Substitutions in a minibinder against a sea cucumber lectin-like protein

The binder covers a mixed surface of helices, loops and short stretches of strand, where hydrophobic side chains lie among charged ones, many of them acidic. This surface belongs to a putative alpha-N-acetylgalactosamine-specific lectin-like protein from Aspidochirotida. All structures and outcomes here are computational predictions, and none comes from an assay.

Target sequence: MKRPNVITHLLLVLNATYVASSLLDVCHTCRSPWLHFDNNCYLFVDIPSNFTEAELFCQEMSDCDRPSHLASIHSVEEHTFIVETMLKLWRNDTADLQAWIGRSQPGTLTPAAWTDETSTGYDLTYPSNVDSTSTWFHTYCYQDLRFVCKK

Starting binder, 63 residues: MRPRISREAYNRLSPRLRRFTDTLEEFEASGAETGDPEADYAVVQRRFEPRDAAEEARRRRAA

Predicted complex (target, then binder):
């Protein structure tokens, strides 16, 4: 004699999980070639552009209710993901590998801010203490660099 | 179609970025997407690169 209760319990669990996943799936997944990390999608753009052009392009990639911007970075894990992905996708570039991220400071007296308006608590900005291959550099916005979009 | 910034913002993009945007849209519409993001990235780049190389060659000859 088998216990039918086990079968019923499994069906209830699957239904609850499936319904939650299905409701979020279309607008909360990363459509290729966007890369998934944590709860975000990233597009690595190998088209050197100035800061303003790069940010406008990222915003064009907004979808559903997900605004897209130049990438903000909020953890060492996120920073590592971005750097390692740059090296993987742009692997034949042995010079300084640089990309725009969404940190902007329009004047020296204005606090730096992310273009996606997220918190600025995590900060690896150049001025003093890090090597050139894994840090954030302030440069003039007219310089043409590859860039990373995040949504 | 993409939910996106206005036509005005699209038209402010550089010609290279507009061509790349079009390449992405064509890739999505073509159904070539495999679901492997790195492989799909390579396909998009391969479709974009001939457009970009032709424009760069034209600009060099004009200079």
């Amino acid at each position: 004699m088998k216990r039918p209760n086990v079968i019923t319990h499994l069906l209830l669990v699957l239904n609850a999980t499936y319904v939650a996943s299905s409701l979020l799936d279309v607008c909360h997944t990363c459509r290729s070639p966007w890369l998934h990390f944590d709860n975000n999608c990233y597009l690595f753009v190998d088209i050197p552009s100035n800061f303003t052009e790069a940010e406008l392009f990222c915003q064009e990639m907004s979808d559903c209710d997900r605004p897209s911007h130049l990438a903000s970075i909020h953890s060492v894990e996120e920073h590592t993901f971005i750097v390692e992905t740059m090296l993987k996708l742009w692997r034949n570039d042995t010079a300084d590998l640089q990309a725009w991220i969404g940190r902007s400071q329009p004047g020296t007296l204005t606090p730096a801010a992310w273009t996606d308006e997220t918190s600025t608590g995590y900060d690896l900005t150049y001025p003093s203490n890090v090597d050139s291959t894994s840090t954030w550099f302030h440069t003039y916005c007219y310089q043409d660099l590859r860039f990373v979009c995040k949504k | 179609m993409r939910p996106r910034i206005s036509r005005e913002a699209y038209n402010r993009l550089s010609p290279r970025l507009r061509r790349f945007t079009d390449t992405l849209e064509e890739f999505e519409a073509s159904g070539a997407e495999t679901g492997d993001p790195e492989a799909d990235y390579a396909v998009v780049q391969r479709r974009f690169e001939p457009r970009d190389a032709a424009e760069e060659a034209r600009r060099r000859r004009a200079a």

Each round modifies the reference, meaning the best design so far. Substitutions are always in the binder.

Round 1 is Phe20Tyr+Glu33Lys+Tyr41Arg. Phe20, in helix 2, rests on target Val45, Ile47 and Phe57, and loop residue Glu33 forms a salt bridge with target Arg31. Tyr41, in helix 3, touches target Pro33 and Leu89 and hydrogen bonds to Trp90 and the Phe44 backbone. When the set is modeled, the complex is essentially unaffected, so the reference stays. Tyr20 keeps the same partners. Lys33 puts a like charge near target Arg31 but bonds to the Ser32 backbone, while binder Glu28 picks up a salt bridge to that arginine. Arg41 retains target Leu89 and the Phe44 bond. Gains and losses may be cancelling.

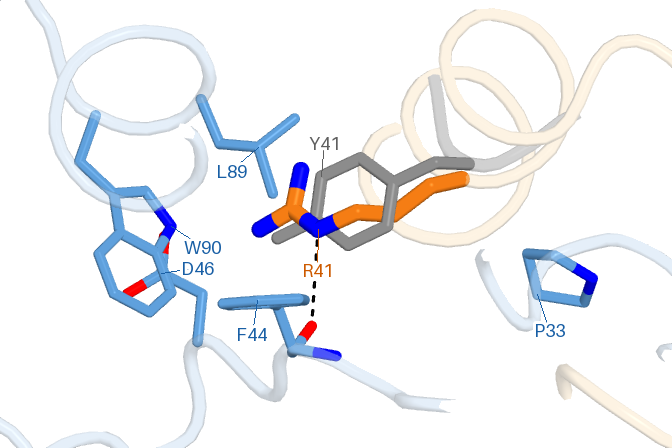
Tyr41Arg near target Phe44, Leu89 and Trp90, with the old side chain gray, the new one orange and target residues blue. In every panel, a dashed line is a polar contact in that particular model; the text counts only contacts that most of the models share.

Round 2 is Ser14Tyr+Glu28His+Pro37Leu. Loop residue Ser14 grazes target Glu53, Glu28 in helix 2 leans on target Arg31, and Pro37 in helix 3 sits against target Pro33 and Leu35. If these are introduced, the predicted verdict for binding is impairment. Tyr14 finds no lasting partner, His28 adds a bond to the target Ser32 backbone, and Leu37 trades target Pro33 for Leu89. The binder shifts and loses contacts with target Val45 and Phe147, which may account for the decline.

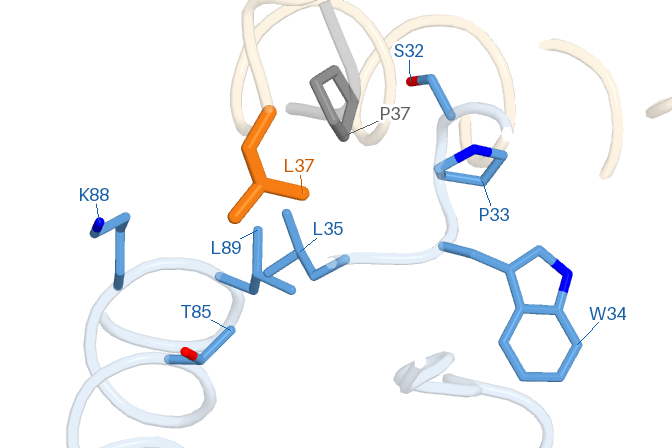
Pro37Leu with target Pro33, Leu35, Lys88 and Leu89.

Round 3 is Tyr10Gly+Arg12Asn+Leu17Phe. In helix 1, Tyr10 touches target Glu60 and Arg12 touches target Leu56. Leu17, in helix 2, nestles among target Ile47, Glu53, Phe57 and Phe147. Predicted binding by this variant trails that of the reference by a wide margin. Gly10 and Asn12 make no steady contact, Phe17 keeps its partners and adds target Ser49, and the binder moves. Lost packing, a helix loosened by glycine and crowding by the new ring are all plausible causes.

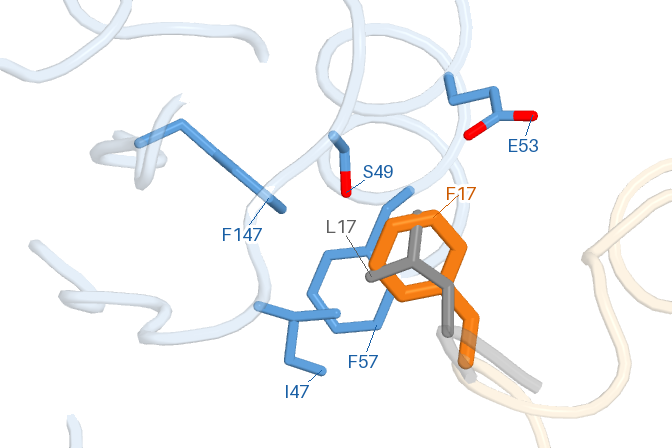
Leu17Phe among target Ile47, Ser49, Glu53, Phe57 and Phe147.

Round 4 is Pro3Phe+Leu24Asp+Pro37Ala. Loop residue Pro3 brushes target Glu60 and Asp63, Leu24 in helix 2 covers target Pro33, and Pro37 meets target Pro33 and Leu35. My read of the prediction: probably a large loss in affinity. The variant cannot be placed reliably, so its contacts are unknown. Burying an aspartate against a nonpolar proline ring would be costly, though that substitution is not tested alone.

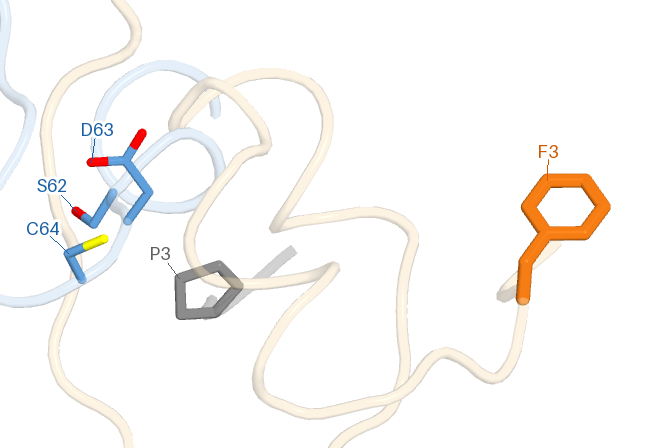
Pro3Phe, with the variant laid onto the reference pose, near target Ser62, Asp63 and Cys64.

Round 5 is Tyr41Phe. The tyrosine lies against target Pro33 and Leu89 and bonds to Trp90 and the Phe44 backbone. When phenylalanine is modeled there, the complex is destabilized. The ring keeps its packing, but the hydrogen bonds disappear with the hydroxyl. This suggests that position 41 needs a polar link to the target, which arginine still supplies in round 1.

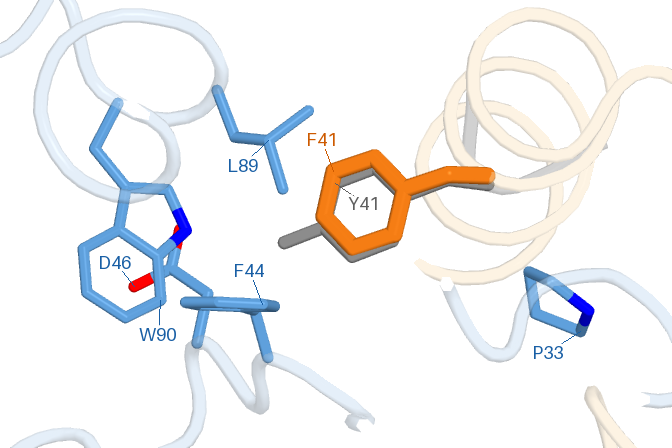
Tyr41Phe with target Pro33, Phe44, Leu89 and Trp90.

Round 6 is Pro37Tyr+Tyr41Trp+Gln45Arg, all in helix 3. Pro37 contacts target Pro33 and Leu35, Tyr41 bonds to target Phe44 and Trp90, and Gln45 only just reaches target Asp46. If these are introduced, the computed verdict is severe impairment. Tyr37 adds target Leu89, and Arg45 forms a salt bridge with target Asp46. Trp41 lies on target Pro33 and Asp46, without the hydrogen bonds or the Leu89 contact. The lost bonds, perhaps with the added bulk, probably outweigh the new ion pair.

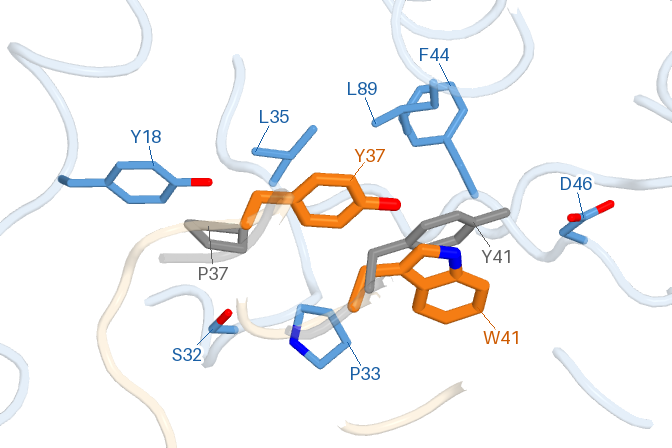
Pro37Tyr and Tyr41Trp with target Pro33, Leu35, Phe44, Asp46 and Leu89.

Round 7 is Leu17Ile+Glu38Phe+Phe48Val. Leu17 occupies the patch around target Phe57, Glu38 in helix 3 pairs with target Lys88, and loop residue Phe48 rests on target Ile47. Predicted binding by the variant resembles that of the reference, which is retained. Ile17 keeps the same partners, Phe38 exchanges the salt bridge for packing against target Leu35, Lys88 and Leu89, and Val48 scarcely reaches target Ile47. Binder Tyr41 loses its bond to target Phe44. New nonpolar contact may offset these losses.

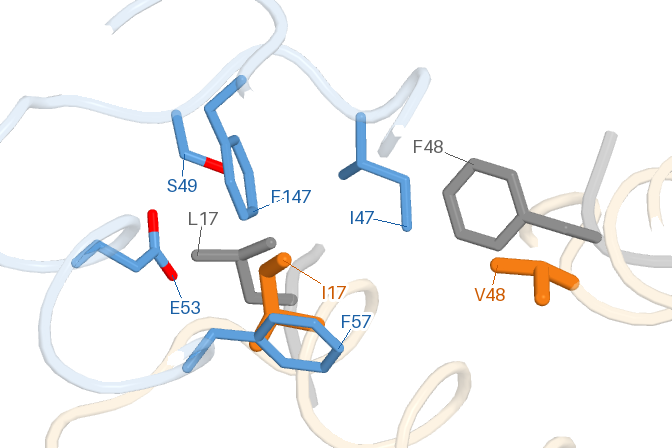
Leu17Ile and Phe48Val with target Ile47, Glu53, Phe57 and Phe147.

Round 8 is Ile5Lys+Asp36Asn+Asp40Tyr. In the binder's loops, Ile5 touches target Gln59 and Glu60, and Asp36 skims target Ser32. Asp40, in helix 3, hydrogen bonds to that serine. My read of the computation: probably a steep drop in affinity. No dependable arrangement of the complex emerges, so contacts cannot explain the result. One possibility is that tyrosine is too large for the close polar contact that aspartate makes.

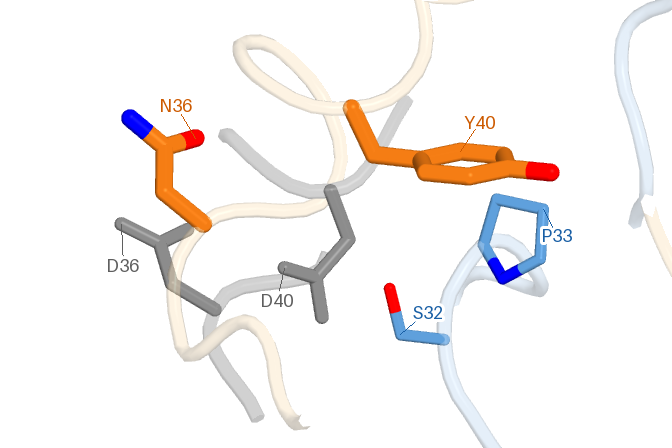
Asp40Tyr and Asp36Asn beside target Ser32 and Pro33.

Round 9 is Glu28Trp, replacing the helix 2 glutamate that leans on target Arg31. When it is modeled, the complex is stabilized, and the variant becomes the reference. Trp28 keeps target Arg31, extends onto Pro33 and hydrogen bonds to the Ser32 backbone. An indole probably suits this loop because it combines a broad packing face with an NH donor. The gain comes even though binder Tyr41 loses its bond to target Phe44.

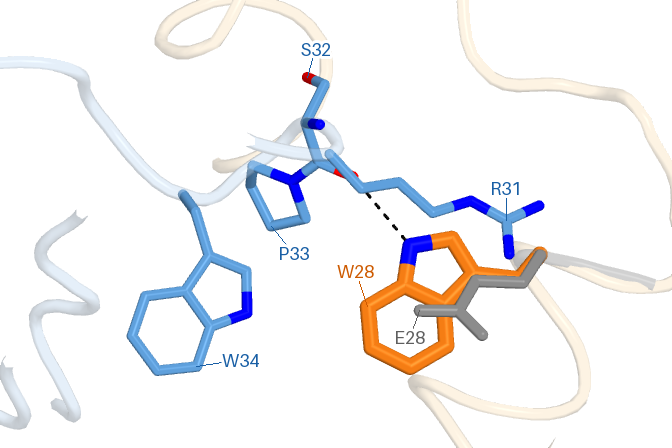
Glu28Trp with target Arg31, Ser32, Pro33 and Trp34.

Round 10 is Ser6Asn+Ser14Pro+Phe20Asn. Loop residue Ser6 has no regular partner, Ser14 grazes target Glu53, and Phe20 covers target Val45, Ile47 and Phe57. If these are introduced, the predicted verdict is improvement, and all three join Trp28 in the reference. Asn6 lies against target Gln59 and bonds to its backbone, Pro14 settles on target Glu53, and Asn20 retains only target Ile47. Binder Ala9, Leu13 and Thr21 gain contacts along the target helix carrying Phe57, while binder Leu17 leaves target Ile47 and Phe147. A closer fit to that helix may explain the gain, but no single substitution can be credited.

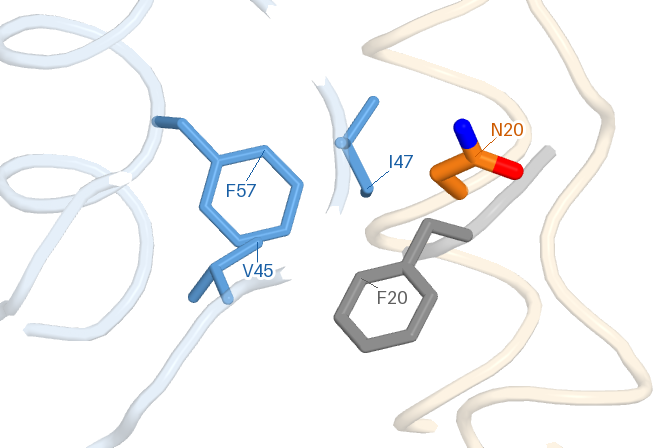
Phe20Asn with target Val45, Ile47 and Phe57.

Round 11 is Pro3Ala, at a loop position that now has no persistent target contact. Computed binding by the variant resembles that of the reference, and proline stays. Ala3 also makes no lasting contact. Nearby, binder Asn6 gains bonds to the backbone of target Glu60 and Ser62, while some packing is lost elsewhere. Position 3 probably contributes little directly.

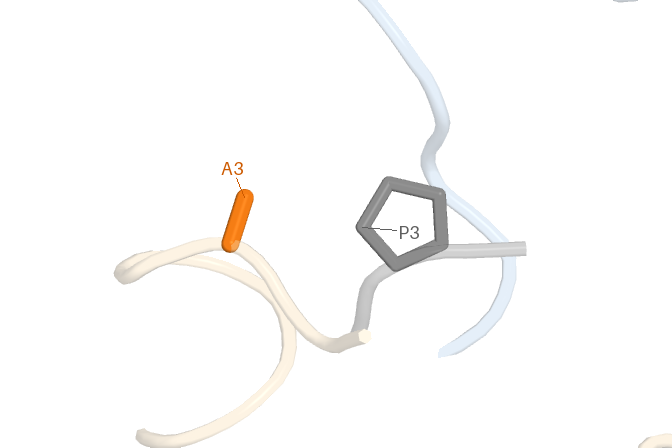
Pro3Ala, with the old binder laid onto the new pose and no target residue close enough to draw.

Round 12 is Ile5Val. In the current reference, this loop isoleucine rests on target Asp63. My read of the model: probably no real difference in affinity, so Ile5 is kept. Val5 touches target Ser62 as well as Asp63, suggesting that a slightly smaller branched side chain does the same job.

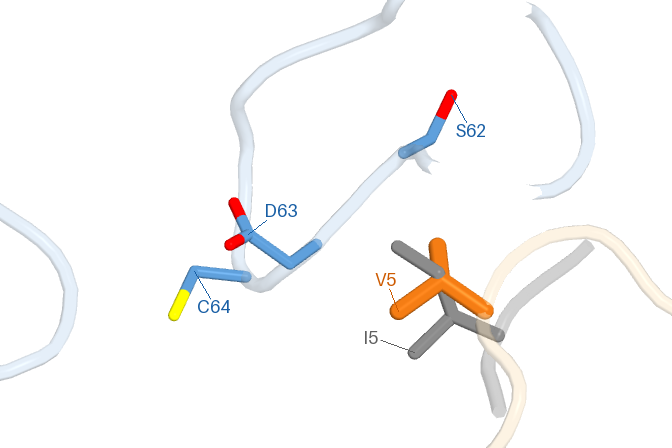
Ile5Val beside target Ser62, Asp63 and Cys64.

Round 13 is Tyr10Phe+Asn20Gln+Pro37Ser. Tyr10 contacts target Glu60, Asn20 target Ile47, and Pro37 target Pro33 and Leu35. When the set is modeled, the complex is destabilized. Ser37 keeps the packing and adds bonds to target Ser32 and the Trp34 backbone, and Gln20 reaches target Phe57. However, Phe10 hardly meets target Glu60, and binder Ala9 and Thr21 lose contacts on the same target helix. Binder Leu17 returns to target Ile47 and Phe147, so the fit gained in round 10 appears partly undone.

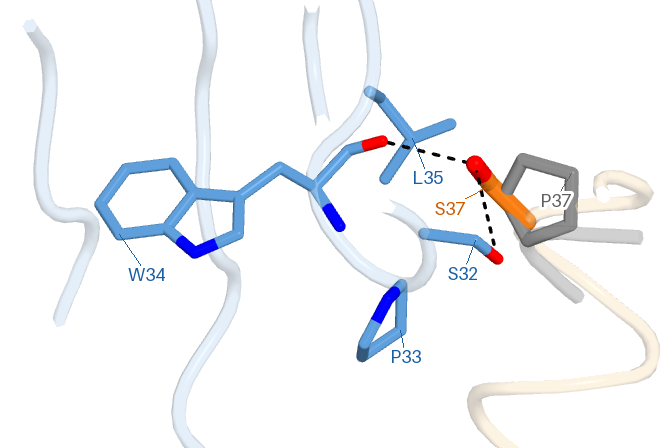
Pro37Ser with target Ser32, Pro33, Trp34 and Leu35.

Round 14 is Ala9Tyr, in helix 1, where alanine touches target Gln59 and Glu60. If it is introduced, the expected verdict for binding is no change, and the reference stands. Tyr9 has the same partners, and binder Asn6 adds a bond to the target Ser62 backbone. The ring apparently offers little here beyond what a methyl group provides.

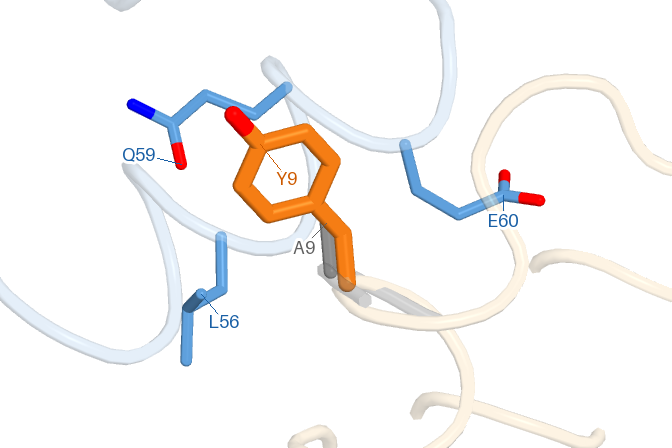
Ala9Tyr with target Leu56, Gln59 and Glu60.

Round 15 is Arg51Asn, replacing a loop arginine that forms a salt bridge with target Asp144. Predicted binding by the variant trails that of the reference. Asn51 bonds to the target Pro48 backbone instead. In binder helix 4, Glu55 leaves target Pro48, and Arg58 loses its salt bridge to target Asp46 and its packing against Asp93. The long, positive side chain likely helps hold this end of the binder against the acidic loops.

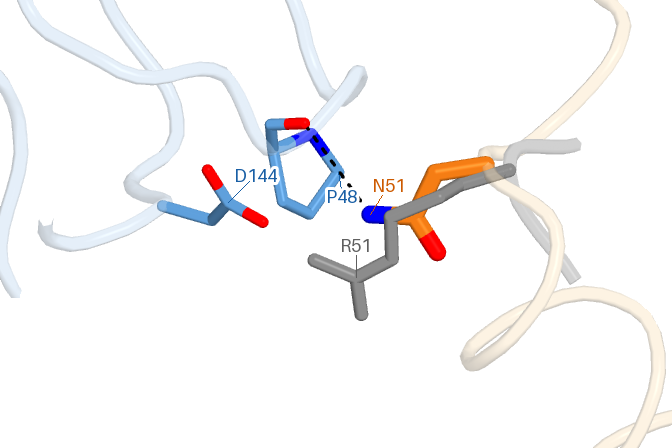
Arg51Asn with target Pro48 and Asp144.

Round 16 is Ile5Leu+Pro14Asn+Glu33Lys, all in loops. Ile5 touches target Asp63, Pro14 sits on target Glu53, and Glu33 contacts target Ser32 and pairs with Arg31. My read of the prediction: probably a large loss in affinity. Leu5 moves to target Ser62, Asn14 only brushes target Glu53, and Lys33 has no stable partner. Losing the proline packing and the salt bridge may both matter. Glu33Lys is tolerated in round 1, but there binder Glu28 takes over the pairing with target Arg31, which Trp28 cannot do.

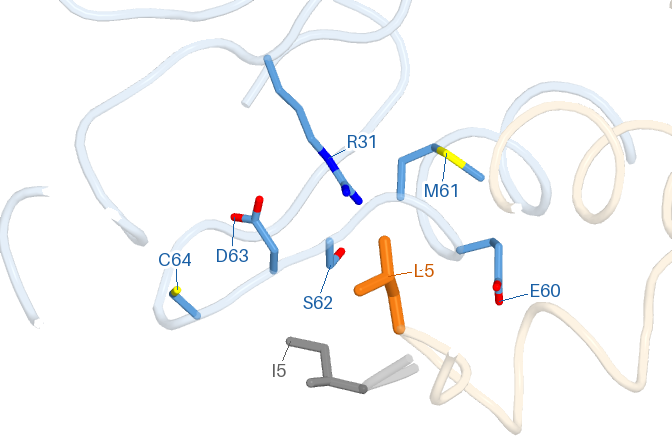
Ile5Leu near target Glu60, Met61, Ser62 and Asp63.

The best design overall is the round 10 reference, Ser6Asn+Ser14Pro+Phe20Asn+Glu28Trp. It is predicted to bind far better than the start, and its interface is modeled with confidence.

Final sequence: MRPRINREAYNRLPPRLRRNTDTLEEFWASGAETGDPEADYAVVQRRFEPRDAAEEARRRRAA

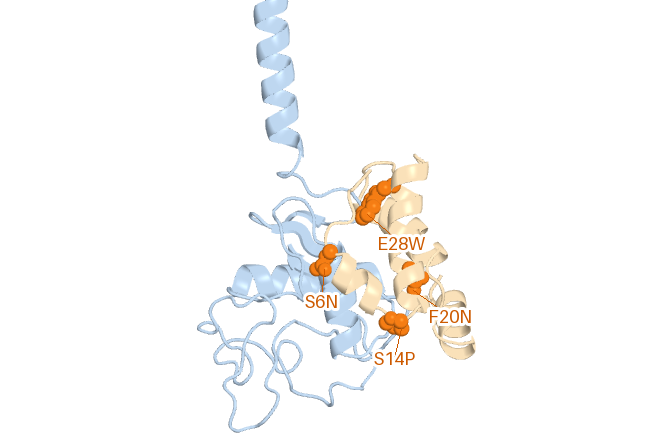
The whole final complex, with the target pale blue, the binder pale orange and side chains that differ from the start as orange spheres.

At the target loop from Arg31 to Pro33, the predictions favor a large aromatic donor at binder position 28, where tryptophan is the only substitution shown to help on its own. Around it, the favored binder keeps nonpolar Leu24, compact Pro37 and acidic Glu33 and Asp40. Binder position 41 appears to need both packing and hydrogen bonding, which tyrosine provides against target Leu89 and Trp90.

Along the target helix from Glu53 to Met61, binder Tyr10, Arg12, Leu13, Leu17 and Thr21 supply packing, and Asn6, Pro14 and Asn20 are favored as a set. The acidic target loops suit positive side chains, with binder Arg51 facing target Asp144 and binder Arg58 facing target Asp46 and Asp93. Alanine at binder position 3, valine at 5 and tyrosine at 9 are tolerated without benefit.

The predictions argue against removing hydrogen bonding at binder position 41 or the salt bridge at 51. Less certainly, since the evidence comes from combined substitutions, they disfavor trimming the side chains of helix 1, placing a charge at 24, adding bulk at 40, replacing Pro37, and reversing the charge at 33 once Trp28 is present.